How does a small protein hold a surface that is mostly greasy and aromatic, but broken up by polar backbone and flexible glycine loops? Oily side chains must fill the hollows, and polar ones must satisfy the backbone groups that they would otherwise bury. The target is the VRR-NUC domain-containing protein from Candidatus Magasanikbacteria, and the binder is a 67-residue helical minibinder. Every structure and every outcome described here is computed; none has been measured.

Target sequence: MRPKSLKEKQIRQQVISYIKMKGYFWWYNLQGLGCFLGLPDIFLLCKGQLLGIEFKTEKGMQSDMQKNFEQLFGEHGGLYYVVRKLEDFLEIEKIFNYKIWRKSSISKSTS

Starting binder sequence: DSEAQLRAVKIVVGVIRSIMEKQPNMGDQYYDQLDGLLENALAKVTNPEGRRLIREALRELRERHAQ

Folding the sequences together gives this model.
Amino acid sequence: MRPKSLKEKQIRQQVISYIKMKGYFWWYNLQGLGCFLGLPDIFLLCKGQLLGIEFKTEKGMQSDMQKNFEQLFGEHGGLYYVVRKLEDFLEIEKIFNYKIWRKSSISKSTS
Amino acid sequence: DSEAQLRAVKIVVGVIRSIMEKQPNMGDQYYDQLDGLLENALAKVTNPEGRRLIREALRELRERHAQ
């Protein structure tokens, strides 16, 4: 039940292509037959935060090992996300971009 | 940025050490996955202290694998 589906691979490739295009600092964990240690597919820096991203189909579920990693990662200051489509990553990106603008009290003329 | 890389490395290394402590009898594929993750990070990280920490973690992982 653990082989990555063809659809999951397509979603991963689409999102990673976007990440590369945007120039994010990222790298991936080359996982073999599933996620023995629950490691996410990639790590990515977004506005100074370390994200762990796991790609799943719409019906894909986290394994117990993935849930364990998510908890441990959070305890160390990482942020874990499950991404099922490009729009999910765009929502994450939007949240961090908004937080950066709010945190920066440097006023900018907008227009 | 360089300081964000260092913070990220500290998180990753810390998680890996916690995994090794909680799973005293990891199989070869587990070690291979962690080794690959650290090597991929070393290929990308440019912060000198971050690179040193990754190399230190790799040595620790490989020593434990050899036991």

The target's site combines strand residues (Trp26, Trp27, Tyr28, Phe43, Leu50), helix residues (Phe69, Leu72, Phe73, His76) and loops, including the stretch from Asn29 to Leu39. In the starting model, binder helix 1 lies over Phe43, Leu50 and the target's helix residues. Binder helix 2 covers Trp27, Phe36 and Leu37, with Asn40 and Lys44 hydrogen-bonding to target backbone. Each candidate below changes the parent sequence, meaning the best design so far.

### Candidate 1: N40Y + K44R

N40Y + K44R alters two polar positions on binder helix 2. The predicted effect is strongly negative, so the parent sequence stays as it was. In the parent, the Asn40 side chain hydrogen-bonds to the backbone of target Tyr28, and Lys44 does the same at Trp26 while packing against Phe25. Tyr40 instead stacks against Trp27, and Arg44 keeps only Phe25. Both hydrogen bonds disappear, which probably leaves polar backbone poorly satisfied.

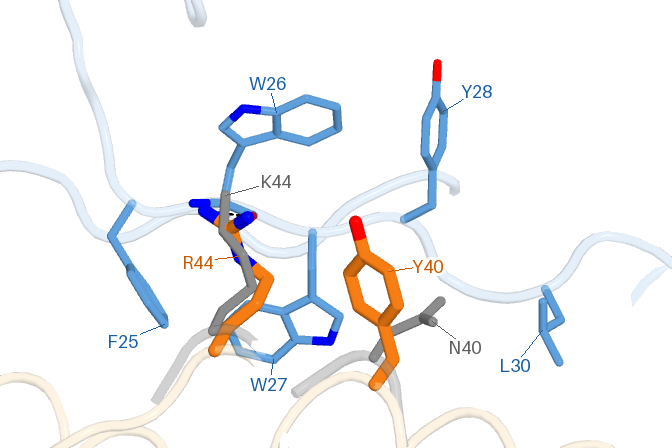
N40Y + K44R near target residues Trp26, Trp27 and Tyr28, with the old side chains in gray, the new ones in orange and the target in blue. Only one of the repeated predictions is pictured each time, with dashes for its possible hydrogen bonds; the text goes by what most predictions agree on, which may be fewer bonds.

### Candidate 2: G14V + L37I + A41V

G14V + L37I + A41V places branched side chains at one position on helix 1 and two on helix 2. Predicted binding is far weaker, and the parent sequence is kept. Gly14 lies close to target His76, Leu37 packs on Trp27 and Phe43, and Ala41 rests on Trp27. The model no longer places the binder reliably, so no new contacts can be read. Added bulk at the two small residues may be hard to fit, but the mutations are not separated.

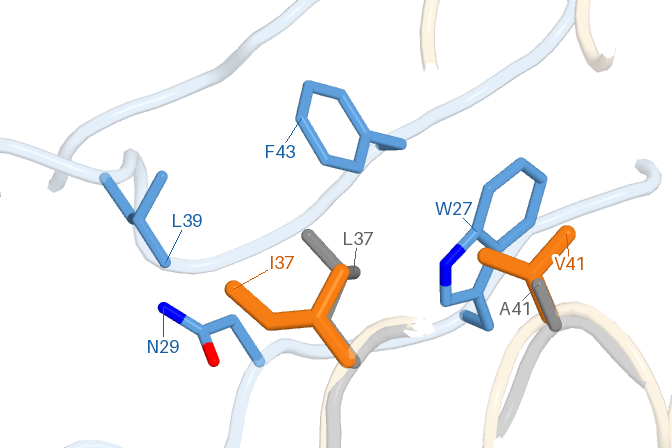
L37I and A41V laid onto the parent's pose, beside target residues Trp27, Leu39 and Phe43.

### Candidate 3: I19V + Q23K + L34E

I19V + Q23K + L34E trims a side chain on helix 1, adds a positive charge in the binder's loop and puts a negative one on helix 2. This combination is predicted to weaken binding greatly; the parent sequence stands. There, Ile19 packs on target Phe69, Leu34 covers Leu37, and Gln23 sits at the margin. With the candidate's placement uncertain, its contacts are unknown. A charged Glu34 facing oily Leu37 is a plausible part of the problem.

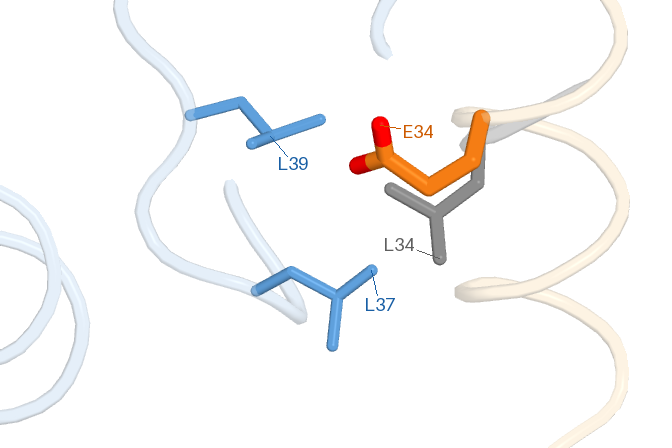
L34E laid onto the parent's pose, with target residues Leu37 and Leu39.

### Candidate 4: Y30E + Q33E

Y30E + Q33E introduces two acidic side chains on helix 2. Predicted affinity is much lower, and neither mutation is carried forward. In the parent, Tyr30 lays its ring against target Phe36 and Leu37, while Gln33 lies near the loop from Asn29 to Leu39. The model loses its reliable placement of the binder. Glutamate has no aromatic ring and carries a charge, which likely suits this greasy patch poorly.

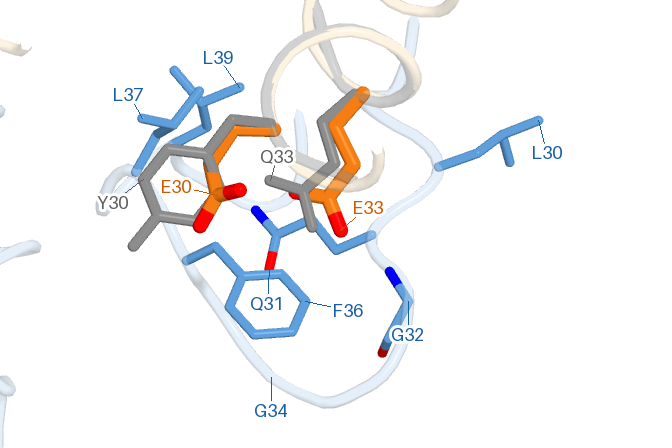
Y30E + Q33E laid onto the parent's pose, around target residues Phe36, Leu37 and Leu39.

### Candidate 5: Q5F + V12A + Q23E

Q5F + V12A + Q23E changes two helix 1 positions and one in the loop. The modelled interface deteriorates badly, leaving the parent sequence in place. Gln5 normally packs on target Phe25, Val12 on Phe43, and Gln23 only skims Leu37 and Met65. No dependable arrangement emerges for the replacements. Alanine is smaller than valine and would offer Phe43 less surface, though its share of the loss cannot be told apart from the others'.

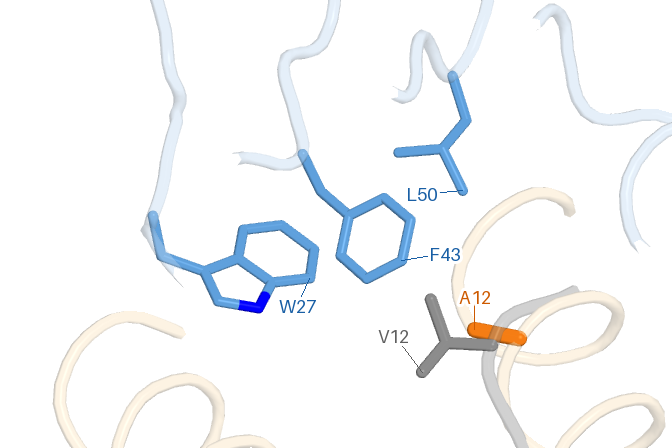
V12A laid onto the parent's pose, facing target residues Trp27, Phe43 and Leu50.

### Candidate 6: M26R + Y30R + V45A

M26R + Y30R + V45A puts arginine at a loop position and on helix 2, and shortens a side chain in a later loop. The predicted effect is negative by a wide margin, so the parent sequence is retained. Met26 has no lasting target contact and Val45 only grazes Phe25, whereas Tyr30 packs on Phe36 and Leu37. The candidate's pose is unreliable. Losing the Tyr30 ring for a charge is the likeliest cost, judging by the parent's contacts.

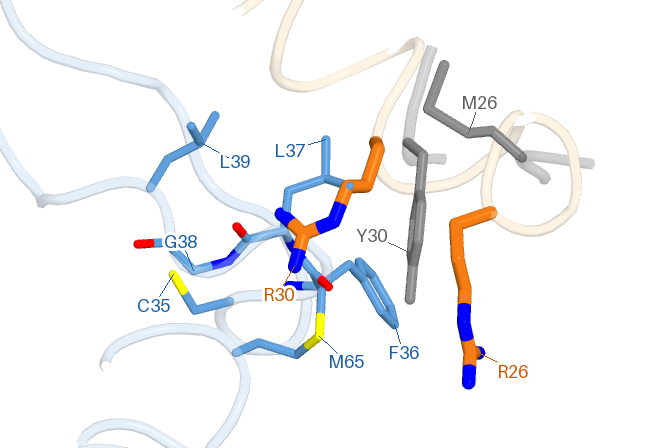
M26R and Y30R laid onto the parent's pose, near target residues Phe36, Leu37 and Met65.

### Candidate 7: Q33F + L34R + A41S

Q33F + L34R + A41S alters three positions along helix 2. Binding is predicted to be much weaker, and the parent sequence remains. Its Leu34 packs on target Leu37 and its Ala41 on Trp27, with Gln33 close to the surrounding loop. Once more the binder cannot be placed with confidence. Arginine's charge is probably unwelcome against Leu37, but the trial does not isolate it from the aromatic Phe33 or the more polar Ser41.

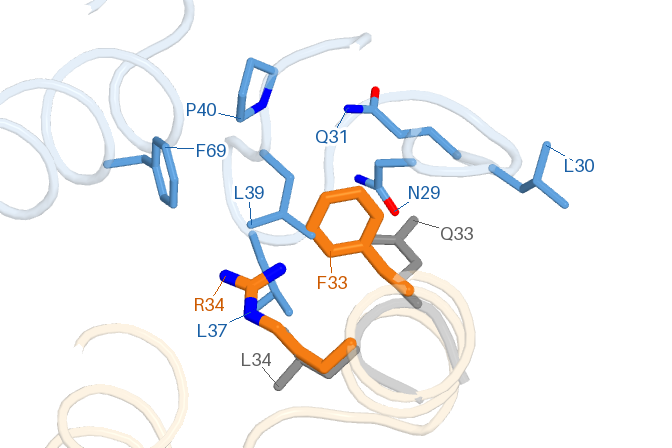
Q33F and L34R laid onto the parent's pose, by target residues Leu30, Leu37 and Leu39.

### Candidate 8: R7E + L37M

R7E + L37M reverses a charge on helix 1 and swaps one oily side chain for another on helix 2. Predicted binding is weaker, plainly but less drastically than before, and the parent sequence continues. Arg7 lies near target Gly48; Glu7 finds no steady partner. Met37 keeps Phe43 and gains Asn29 but gives up Trp27. Elsewhere, Val12 loses Phe43 while Ile19 gains Leu72. Less cover over the aromatic residues may explain the drop.

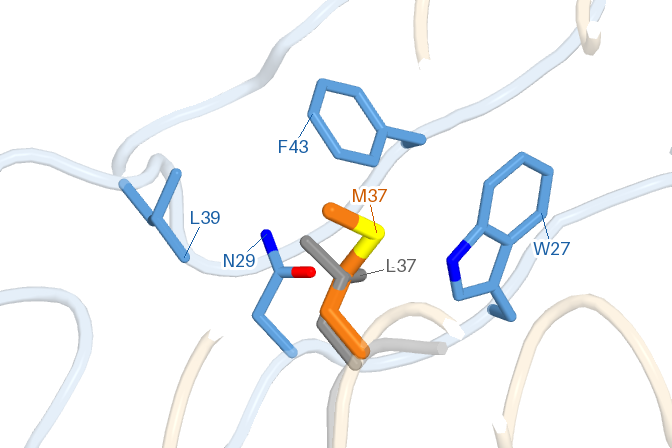
L37M beside target residues Trp27, Asn29 and Phe43.

### Candidate 9: V15N + L34F

V15N + L34F brings a polar side chain to helix 1 and an aromatic one to helix 2. The modelled interface deteriorates severely; both parent residues stay. Val15 sits among target Phe69, Leu72, Phe73 and His76, and Leu34 packs on Leu37. The new contacts cannot be trusted, because the pose is uncertain. Polar Asn15 is likely a poor match for such an oily pocket, while the larger Phe34 may add its own difficulty.

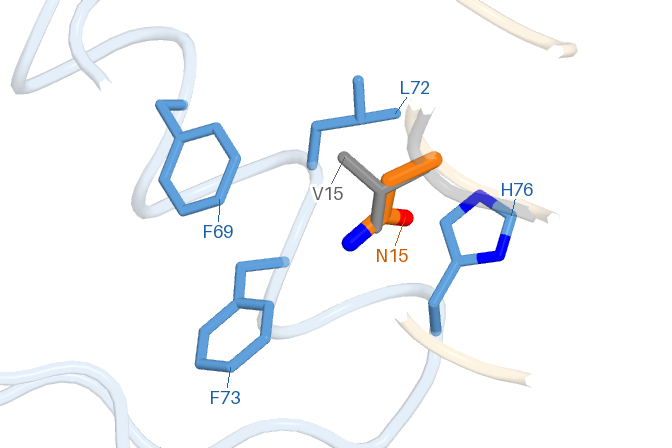
V15N laid onto the parent's pose, among target residues Phe69, Leu72, Phe73 and His76.

### Candidate 10: I19V + A41E

I19V + A41E shortens an oily side chain on helix 1 and places an acid on helix 2. Predicted affinity falls far below the parent's, so neither mutation is kept. The parent's Ile19 packs on target Phe69, and its small Ala41 fits against Trp27. The prediction settles on no clear position for the binder. A larger, charged Glu41 is a reasonable suspect beside Trp27, though I19V changes at the same time.

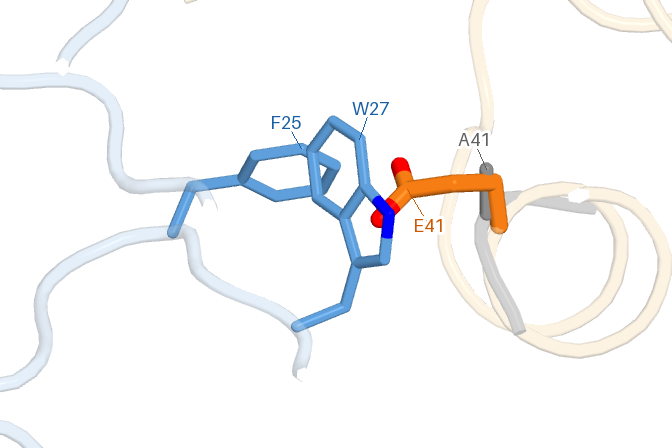
A41E laid onto the parent's pose, close to target residues Phe25 and Trp27.

### Candidate 11: Q5M + Y30M + A41M

Q5M + Y30M + A41M installs three methionines, one on helix 1 and two on helix 2. It is predicted to weaken binding greatly, and the parent sequence is unchanged. Yet each methionine touches what its predecessor touched: Met5 on target Phe25, Met30 on Phe36 and Leu37, Met41 on Trp27. The losses are nearby, where Leu37 leaves Phe43 and Lys44 drops its hydrogen bond to the Trp26 backbone. These contacts only partly explain so large a fall.

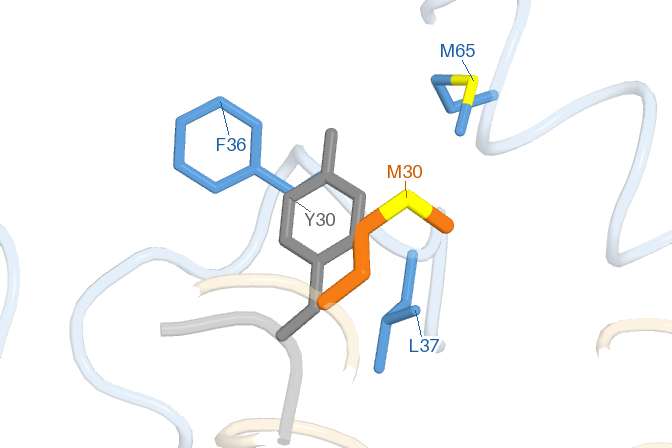
Y30M next to target residues Phe36, Leu37 and Met65.

### Candidate 12: L34I + L37V + N40Q

L34I + L37V + N40Q makes three conservative swaps on helix 2. Predicted binding is stronger, and all three mutations enter the parent sequence. Ile34 still packs on target Leu37, while Val37 trades Trp27 and Phe43 for Leu39. Gln40 gives up the Tyr28 backbone, hydrogen-bonding instead to the backbone of Leu30 and packing on Asn29. The longer amide probably helps reach this new partner. The gain belongs to the set, since no mutation is tested alone.

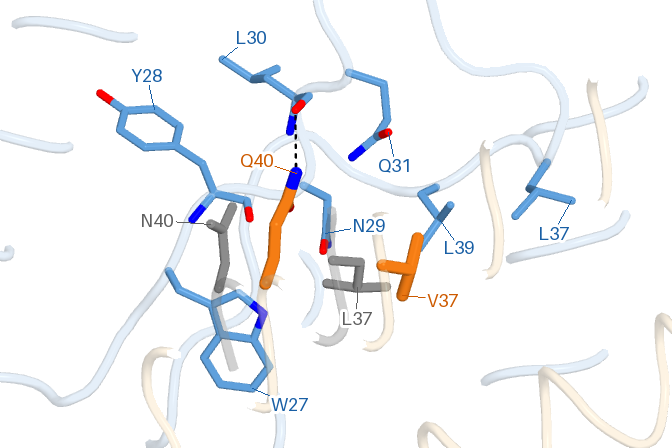
L37V and N40Q around target residues Tyr28, Asn29, Leu30 and Leu39.

### Candidate 13: V12I + G36Q

V12I + G36Q enlarges one side chain on helix 1 and adds one on helix 2. The predicted effect is positive, and both mutations join the parent sequence. Val12 packs only on target Phe43, whereas Ile12 reaches Trp27, Phe43 and Leu50. Gly36 has no steady contact, but Gln36 packs on Leu33. More buried oily surface at position 12 is a likely contributor, with the share due to Gln36 unresolved.

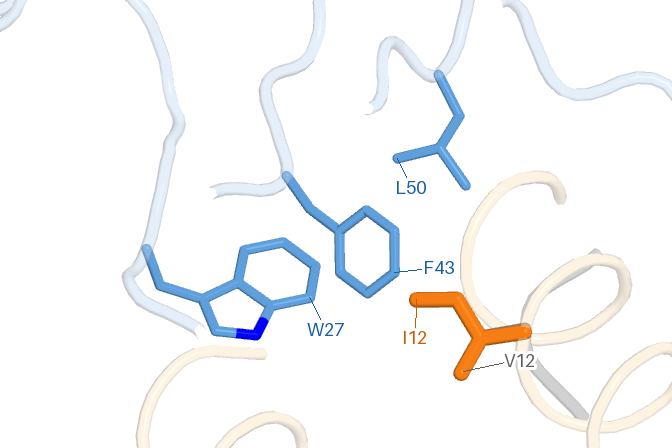
V12I against target residues Trp27, Phe43 and Leu50.

### Candidate 14: A4I + Q40V

A4I + Q40V puts branched, oily side chains on both helices. The modelled interface is much worse, and the parent sequence holds. Ala4 packs on target Gly48, but Ile4 shifts to Leu45. Gln40 hydrogen-bonds to the Leu30 backbone; Val40 cannot replace that bond through its side chain and merely skims Trp27 and Tyr28. New contacts from Gln23 to Asn68 and from Met26 to Leu37 do not make up the difference. The lost polar partner probably matters.

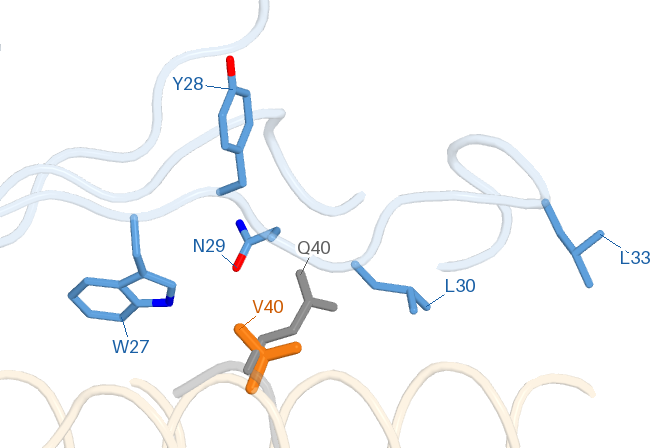
Q40V near target residues Trp27, Tyr28 and Leu30.

### Candidate 15: I12V + Q29W + Q40Y

I12V + Q29W + Q40Y restores the original valine on helix 1 and sets two aromatics on helix 2. Predicted affinity is far lower, so the parent sequence remains. Val12 keeps target Phe43 but loses Trp27 and Leu50. Trp29 holds Phe36 and adds Leu33, while Tyr40 packs on Trp27 without the hydrogen bond to the Leu30 backbone. Gln33 exchanges Phe36 for a bond to the Gly34 backbone. Extra aromatic contact apparently does not offset these losses.

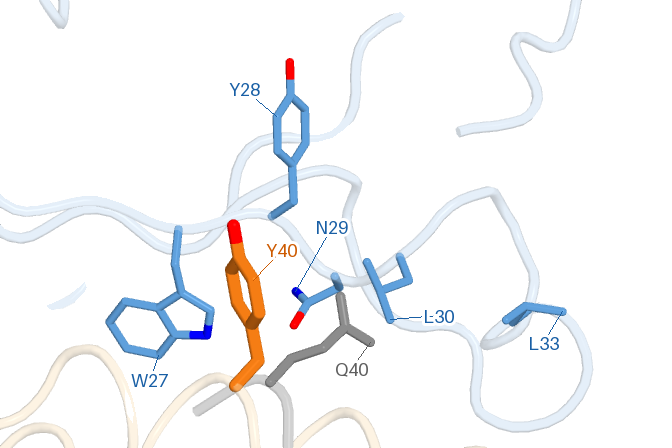
Q40Y beside target residues Trp27, Leu30 and Leu33.

### Candidate 16: A4Y + Y30R

A4Y + Y30R adds an aromatic ring on helix 1 and removes one from helix 2. It is predicted to weaken binding strongly, and neither mutation is adopted. In the parent, Ala4 packs on target Gly48 and Tyr30 on Phe36 and Leu37. The candidate has no trustworthy pose to compare. Arginine brings charge where an aromatic ring met oily residues, a likely liability, while the much larger Tyr4 may also crowd its site.

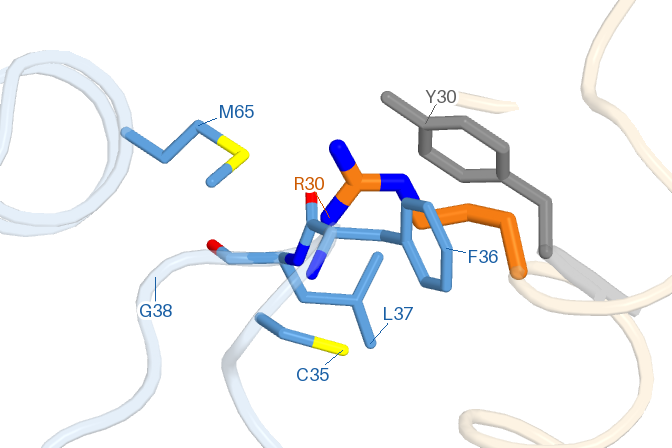
Y30R laid onto the parent's pose, with target residues Phe36, Leu37 and Met65.

### The final design and what the target wants

The best design by prediction is the parent sequence from candidate 13, which carries V12I, L34I, G36Q, L37V and N40Q relative to the start.

Final binder sequence: DSEAQLRAVKIIVGVIRSIMEKQPNMGDQYYDQIDQVLEQALAKVTNPEGRRLIREALRELRERHAQ

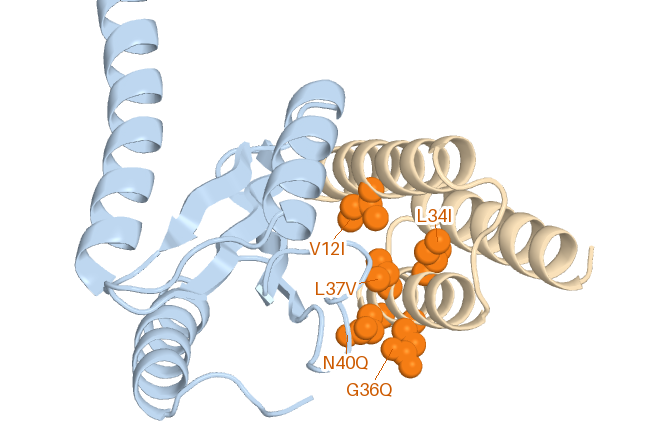
The whole final complex, with the target in pale blue, the binder in pale orange and the side chains that differ from the start as orange spheres.

On helix 1, the predictions favor oily side chains at positions 11, 12, 15 and 19. Ile12 covers target Trp27, Phe43 and Leu50, and Val15 fills the pocket of Phe69, Leu72, Phe73 and His76. Polar Asn15 and smaller side chains at 12 and 19 appear only in weaker candidates. Ala4 is best left small, since both larger replacements accompany large losses.

On helix 2, Tyr30 suits Phe36 and Leu37; acidic, basic and methionine replacements all coincide with much weaker predicted binding. Position 34 favors leucine or isoleucine over charge or phenylalanine, and position 37 accepts leucine or valine. Ala41 should stay small and uncharged.

Polar partners matter too. Position 40 favors an amide that hydrogen-bonds to target backbone, as Asn40 does at Tyr28 and Gln40 at Leu30; tyrosine and valine there lose that bond. Lys44 serves the Trp26 backbone in the same way.

The predictions therefore favor snug oily packing plus a few well-placed polar side chains, and disfavor charge against the greasy patches or aromatic bulk bought at the price of a backbone hydrogen bond. Because every candidate combines mutations, these are patterns across sets, not proven effects of single residues.